Engineer: The target is the TY-Chap N-terminal domain-containing protein from Nocardia nova.

Target sequence: MDEVVALVRRTLAATTGDGDDVAVLTAGAGFVQWLGYPDAVQIEITHPALAQRKSWWRRSSPPNPLREAKIAALTDLGFTQGPVNYGREISTTELDWDQIAAIIASVLDRVLDVRDADSISIETF

Starting nanobody, numbered sequentially along the chain: QVQLVESGGGLVQPGRSLRLSCAASGYIRSIKYMAWYRQAPGKQRELVASITSGGRTRYADSVKGRFTISRDNGKNTVYLQMNSLKPEDTAVYYCNVDFFGYWGQGTQVTVSS

Predicted starting complex, target first:
């Protein structure tokens, strides 16, 4: 976990200054991505387990405990559902960059099931 | 407040070209990220191309070499030049600004003989 936090913190530094603007951290079938500003970050998350399985003979999907647990984790971490992905904008007037990195690492742990920094593929642009 | 207006969709034959446009208005911040997504019937919405304010671009593998994303800084407008269109490019194309922030209503692109 500390190694993942450190990785995220370095990637935030690379994407909230004069360099790149976007990071995409891929783990397995899911990813966490963000758009960086000098004083804020807009974070998005997706994972196939967050998708609601639809049934053509029912008006709503049956409960899915795995999906519900991941949504609960995202809700605990302040994320809300958008048209495609879950997201949160965080300003550095609310939390410092170390705290923001910890939140992103918690998403990687609780939603993408990341335990090891080596399992994360990083792209910045 | 913020409005995204897509245009340029239509019905075309395979191998032809289309140019999509998306104009953003009412946005308070400088726009850092503009993107095109598409959604074919029965499929999830997928990224087609994106461009940052610094001009860096990203493309889905299925469109590399055929599609070009660009932006006009003075007009807050993003474009998608779509060359060598194939039937599998048939979809509703959506404009996106700053990730989950703002989305257009979509423009239909249909590629059929």
């Amino acid at each position: 976990m500390d190694e993942v936090v450190a990785l995220v913190r370095r990637t935030l530094a690379a994407t909230t200054g004069d360099g790149d603007d976007v990071a995409v951290l891929t783990a397995g079938a899911g990813f966490v991505q963000w758009l960086g500003y000098p004083d804020a970050v807009q974070i998005e998350i997706t994972h196939p387990a967050l998708a609601q399985r639809k049934s053509w003979w029912r008006r709503s999907s049956p409960p899915n405990p795995l999906r519900e647990a991941k949504i609960a984790a995202l809700t605990d971490l302040g994320f809300t559902q958008g048209p495609v992905n879950y997201g949160r904008e965080i300003s550095t007037t609310e939390l410092d960059w170390d705290q923001i990195a910890a939140i992103i690492a918690s998403v990687l742990d609780r939603v993408l099931d990341v335990r090891d920094a080596d399992s994360i593929s990083i792209e910045t642009f | 407040q913020v409005q995204l207006v897509e245009s340029g969709g239509g019905l075309v034959q395979p191998g032809r070209s289309l140019r999509l446009s998306c104009a953003a208005s009412g946005y308070i911040r400088s726009i850092k990220y503009m993107a095109w997504y598409r959604q074919a019937p029965g499929k999830q919405r997928e990224l087609v191309a994106s461009i940052t304010s610094g001009g860096r671009t990203r493309y889905a593998d299925s469109v590399k070499g055929r599609f070009t994303i660009s932006r006009d800084n003075g007009k807050n407008t993003v474009y998608l030049q779509m060359n060598s269109l194939k039937p599998e490019d048939t979809a509703v194309y959506y404009c996106n600004v700053d990730f989950f922030g703002y989305w257009g209503q979509g423009t239909q692109v249909t590629v059929s003989s």

Analyst: All structures here are computer-generated, and every effect on binding is predicted from those interfaces rather than measured.

Engineer: Could R58N with D98W give the binder a tighter hold on the target?

Analyst: No, the predicted hold is far looser, so the starting design remains the current lead. In CDR3, the binder's D98 rests against target L35 and hydrogen-bonds to target Y37, while R58 in CDR2 only grazes target V24. The variant cannot be placed with confidence. Tryptophan may be too bulky for that polar spot, but the two mutations can't be judged separately.

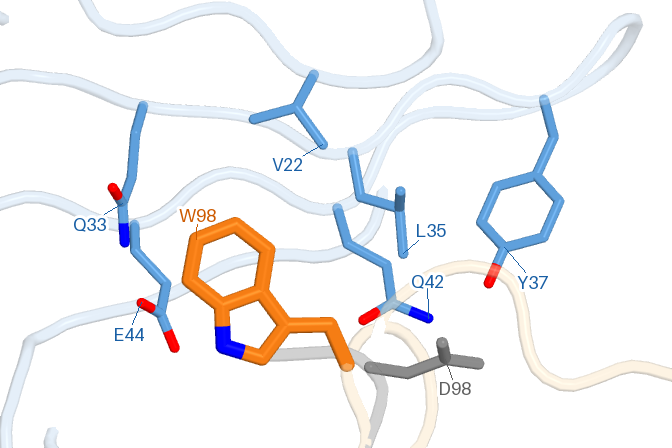
D98W, with the variant laid onto the earlier pose near target L35, Y37 and Q42, showing the old side chain in gray, the new in orange and target residues in blue. Throughout, dashed lines are the polar contacts of just the one model drawn; some don't hold up in repeat predictions, and the text doesn't count them.

Engineer: Would you keep the G101K variant or drop it?

Analyst: Keep it; predicted binding improves, and it becomes the current lead. The glycine in CDR3 has no lasting contact, whereas lysine lies along target Q42 and forms a salt bridge with target E89. The binder's R29 switches its own salt bridge from E89 to target D39, and its F100 now reaches Q42. The gain plausibly comes from giving both acidic residues a positive partner.

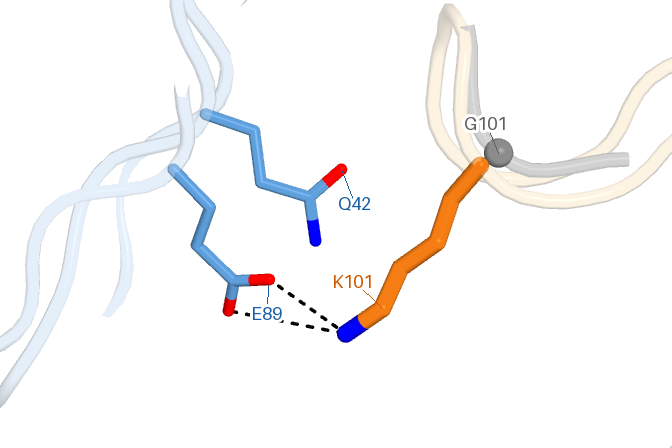
G101K beside target Q42 and E89.

Engineer: True or false: F99Y strengthens binding to the target.

Analyst: False; predicted binding gets weaker, and we keep phenylalanine. Either ring at this CDR3 position nestles against target Q33, W34, L35 and E44, and the binder's D98 even picks up contact with Q42. The contacts don't explain the loss, though enclosing a hydroxyl without a hydrogen-bond partner could be costly.

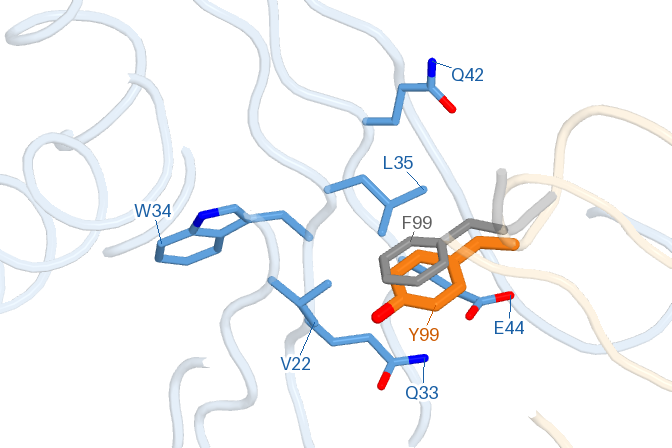
F99Y among target Q33, W34, L35 and E44.

Engineer: Is it correct to say that the K32T variant outperforms the current lead in binding the target?

Analyst: Incorrect; it is predicted to underperform, so K32 stays. This CDR1 lysine stretches across target L35 and Y37, forms a salt bridge with D21 and hydrogen-bonds to the backbone of G36. Threonine merely touches D21, and the binder's F100 also loses contact with E89. The site appears to need lysine's reach and charge.

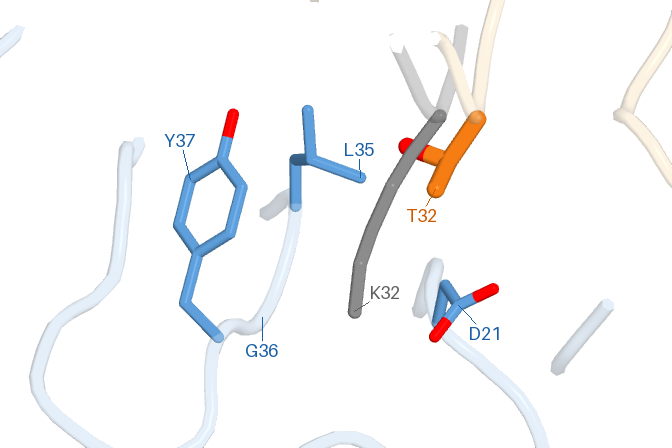
K32T near target D21, L35, G36 and Y37.

Engineer: What is your verdict on I28D: a help, a hindrance, or neither?

Analyst: A help, by prediction, and it joins the current lead. Neither isoleucine nor aspartate at this CDR1 position makes steady contact with the target. The difference appears at the binder's D98, which now touches and hydrogen-bonds to target Q42. The effect may be indirect, through how the loops settle, but the contacts don't establish that.

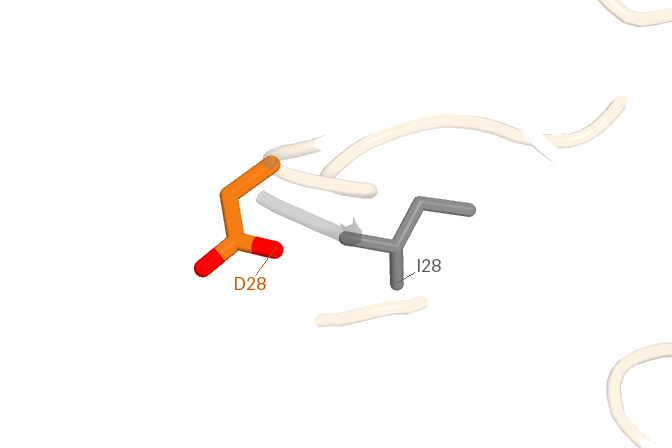
I28D, with the old binder laid onto the new pose and no target residue close enough to draw.

Engineer: With D28 in place, could F99Y give the binder a tighter hold?

Analyst: No, the modelled hold is far looser, and the current lead stands. F99 sits against target Q33, W34, L35 and E44, but the tyrosine variant yields no reliable pose, so there are no new contacts to interpret. As a lone mutation, it has now fared poorly in both backgrounds.

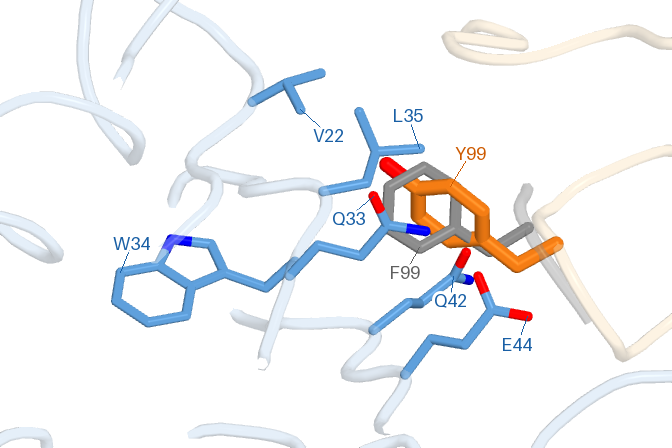
F99Y with target Q33, W34, L35, Q42 and E44.

Engineer: Would you keep or drop F99W?

Analyst: Drop it; predicted binding suffers badly. Tryptophan retains phenylalanine's partners, extends to target V22 and Q42, and hydrogen-bonds to the Q42 backbone. But the binder's D98 comes off target L35, and both F100 and K101 lose close packing with E89. The larger ring seems to make its contacts at its neighbours' expense.

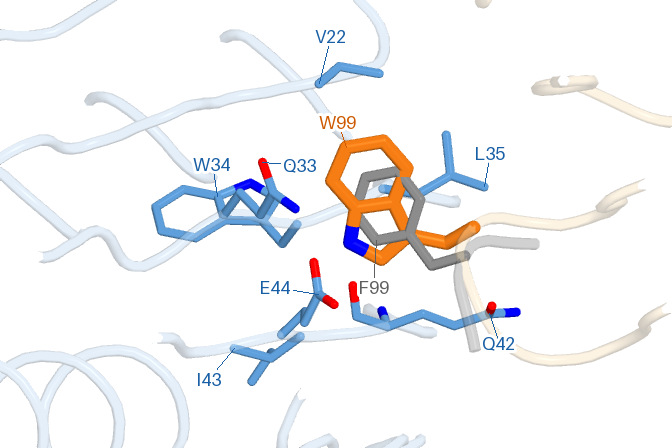
F99W among target V22, Q33, W34, L35, Q42 and E44.

Engineer: True or false: F99Y together with F100W strengthens binding.

Analyst: False; computed binding is essentially unchanged, and neither is carried forward. Y99 touches the same residues as F99. Next along CDR3, W100 keeps the backbone hydrogen bond to target E44 and the contacts with G87 and R88, but no longer lies against Q42, E44 or E89. The binder's R58 gains a salt bridge to target E123, while D98 loses its hydrogen bond to target Y37. Since F99Y alone does far worse in this background, W100 appears to offset its cost.

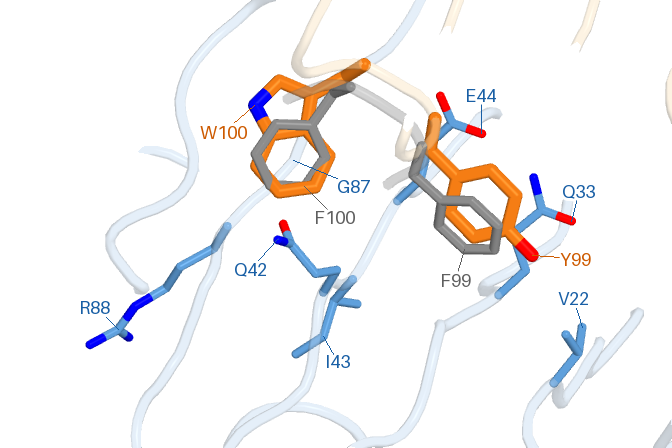
F99Y and F100W near target Q33, Q42, E44, G87 and R88.

Engineer: Does the variant with R58F and F99L outperform the current lead?

Analyst: No, it is predicted to underperform by a wide margin, so we discard it. Arginine and phenylalanine at binder position 58 both touch target F125. L99 keeps target Q33, W34 and E44 but loses L35. In CDR1, Y27 and R29 both let go of target Y37, and R29's salt bridge to D39 breaks. Leucine may fill the site less well than a flat ring, although R58F could share the blame.

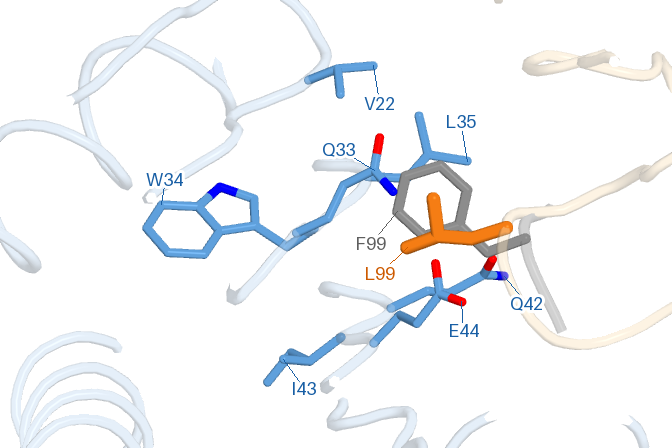
F99L near target Q33, W34, L35 and E44.

Engineer: What about D98Q with F99Y: a help, a hindrance, or neither?

Analyst: A predicted help, and both enter the current lead. Like the aspartate, Q98 touches target L35 and hydrogen-bonds to target Y37 and Q42. Y99 keeps the ring's contacts and adds a hydrogen bond to Q33. In CDR1, Y27 moves its hydrogen bond from target Y37 to Q42, and the backbone of S30 now bonds to that Y37.

Given how poorly F99Y does alone, glutamine seems to make the tyrosine workable, perhaps by letting the loop sit differently or by removing a negative charge near an acidic surface. D98Q has no trial of its own, so its value without Y99 is unknown.

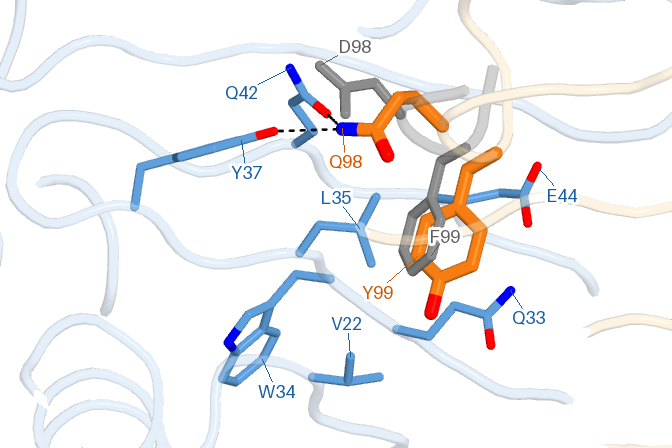
D98Q and F99Y near target Q33, W34, L35, Y37, Q42 and E44.

Engineer: Could T52L with K101R tighten the hold?

Analyst: No, the predicted hold is much looser, and both are dropped. T52 in CDR2 only brushes target V22, while K101 lies along Q42 and pairs with E89. The variant has no trustworthy pose. Arginine preserves the charge but has a broader tip, and leucine adds bulk, so either could disturb the fit.

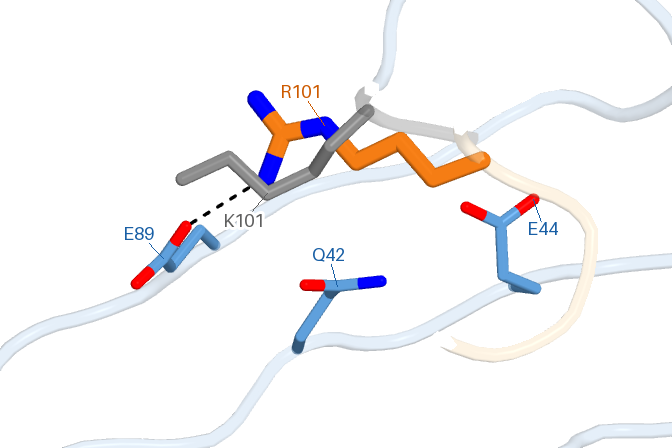
K101R near target Q42, E44 and E89.

Engineer: Keep or drop the variant with Y99T and K101Q?

Analyst: Drop it; modelled binding suffers heavily. T99 hydrogen-bonds to target E44, but loses W34 and the hydrogen bond to Q33. Q101 bonds to target Q42 but cannot form a salt bridge with E89, which the binder's R29 takes over. The pose shifts, pulling binder Y33 off target L35 and the framework's Y37 and R45 off target V84. Removing the ring and the charge together probably unseats CDR3.

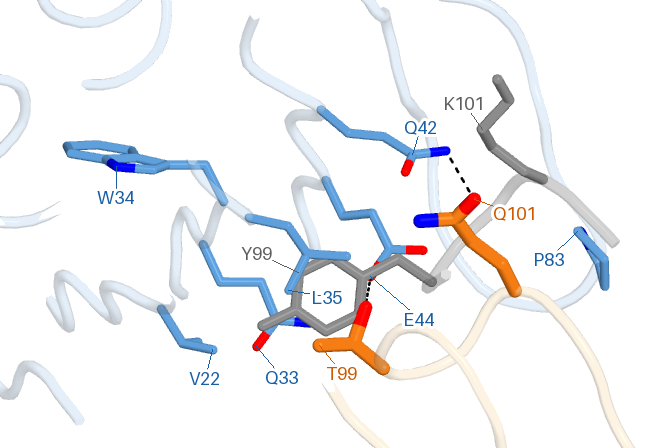
Y99T and K101Q near target Q33, W34, L35, Q42 and E44.

Engineer: True or false: S30D with F100W strengthens binding.

Analyst: True, predicted binding improves, and this becomes the current lead. D30 in CDR1 keeps serine's hydrogen bond to target Y37, which is made through the backbone. W100 covers target Q42, I43, G87, R88 and E89 as F100 does, adds Y86 and restores the backbone hydrogen bond to E44, although K101 slips off Q42. The broader ring may suit this stretch of strands, but neither mutation is isolated, and W100 in the earlier pairing gives no net gain.

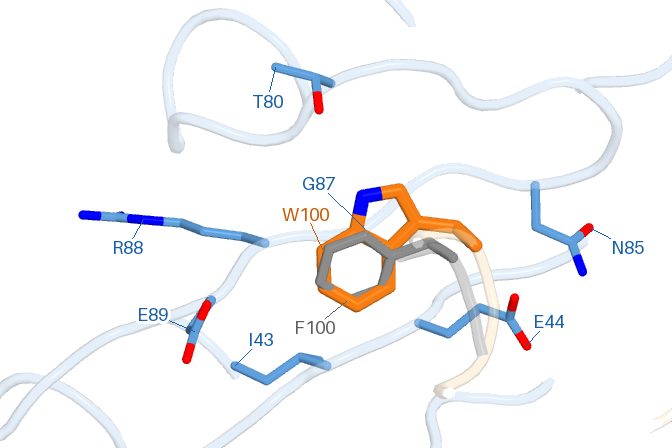
F100W beside target I43, E44, G87, R88 and E89.

Engineer: Is it correct that S53P with Y99R outperforms the current lead?

Analyst: Incorrect; the prediction puts it far behind, so the current lead stays. Serine and proline at this CDR2 position both just skim target D21. R99 gains a salt bridge to target E44 and a hydrogen bond to Q33, but loses W34. The binder's Q98 loses its hydrogen bond to Q42, and W100 loses both Q42 and its backbone bond to E44. Charge pairing seems a poor substitute for the ring, though proline may also strain CDR2.

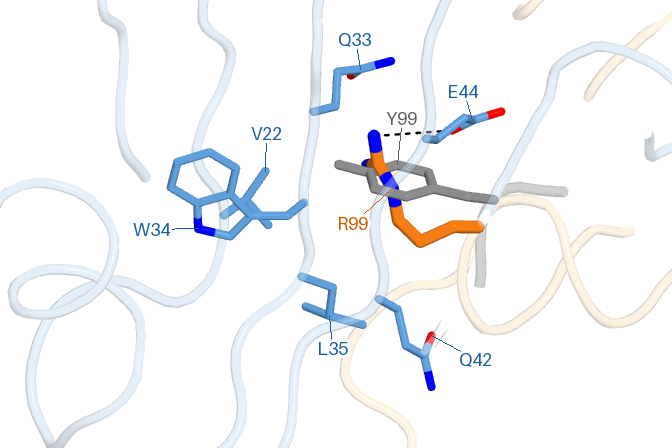
Y99R near target Q33, W34, L35 and E44.

Engineer: And your verdict on Y27V?

Analyst: Neither a help nor a hindrance, by prediction, so Y27 stays. The CDR1 tyrosine hydrogen-bonds to target Q42, and valine makes no persistent contact. That bond appears dispensable, perhaps because the binder's Q98 also engages Q42.

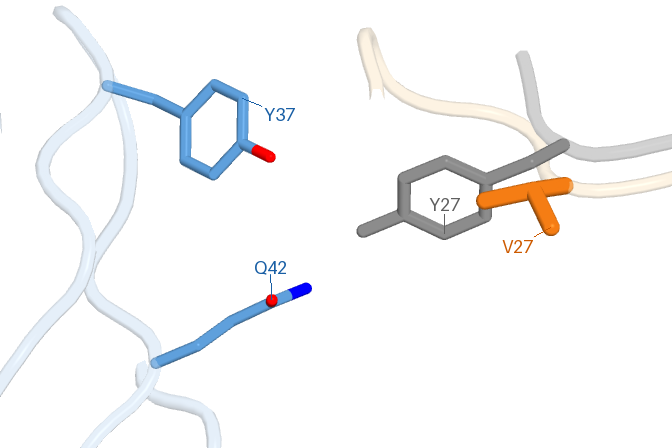
Y27V near target Y37 and Q42.

Engineer: Could Y27D with Y33F give a tighter hold?

Analyst: No, the predicted hold stays similar, and the current lead is unchanged. D27 again gives up the hydrogen bond to target Q42. F33, also in CDR1, leans on target L35 just as the tyrosine does, which suggests that the ring matters more there than the hydroxyl.

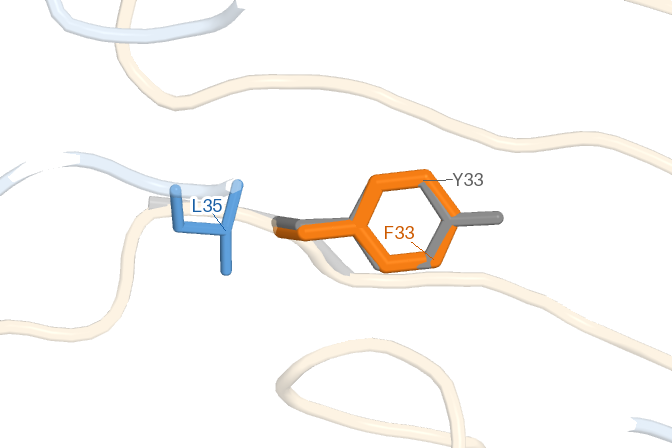
Y33F beside target L35.

Engineer: Which design comes out best overall?

Analyst: The one carrying I28D, S30D, D98Q, F99Y, F100W and G101K. It is predicted to bind far better than the starting design, with a confidently modelled interface.

Final sequence: QVQLVESGGGLVQPGRSLRLSCAASGYDRDIKYMAWYRQAPGKQRELVASITSGGRTRYADSVKGRFTISRDNGKNTVYLQMNSLKPEDTAVYYCNVQYWKYWGQGTQVTVSS

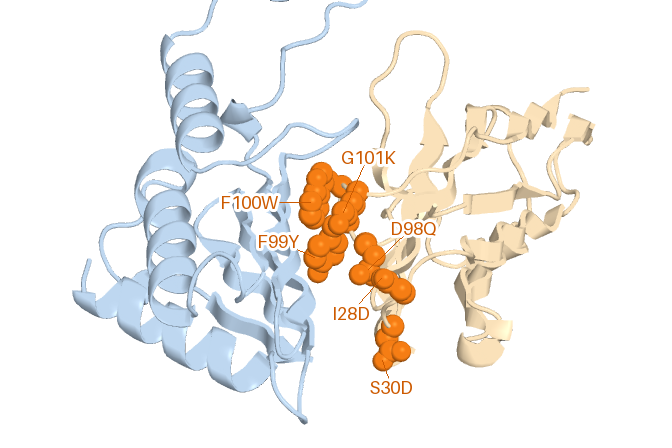
The whole final complex, with the target in pale blue, the binder in pale orange and the side chains that differ from the start as orange spheres.

Engineer: So what does this target want from a binder?

Analyst: The predictions favor a CDR3 fitted closely to the target's strands. Binder position 98 suits a polar side chain that bonds to target Y37 and Q42. Position 99 wants a single aromatic ring against target Q33, W34, L35 and E44, with tyrosine favored when paired with Q98. Position 100 suits an aromatic over target G87 and R88, with tryptophan in the best design, and 101 suits a lysine facing target E89.

In CDR1, the predictions favor K32 reaching target D21, and aspartate over isoleucine at 28. The best design also keeps R29 paired with target D39, a ring at 33 on target L35, and framework Y37, R45 and W103 against the target loop around V84. Position 27 appears tolerant.

Avoid shortening K32, or putting tryptophan at 99 or tyrosine there without a supporting mutation. Variants with leucine, threonine or arginine at 99, tryptophan at 98, or arginine or glutamine at 101 are also predicted to bind far worse, though each carries a second mutation that may contribute.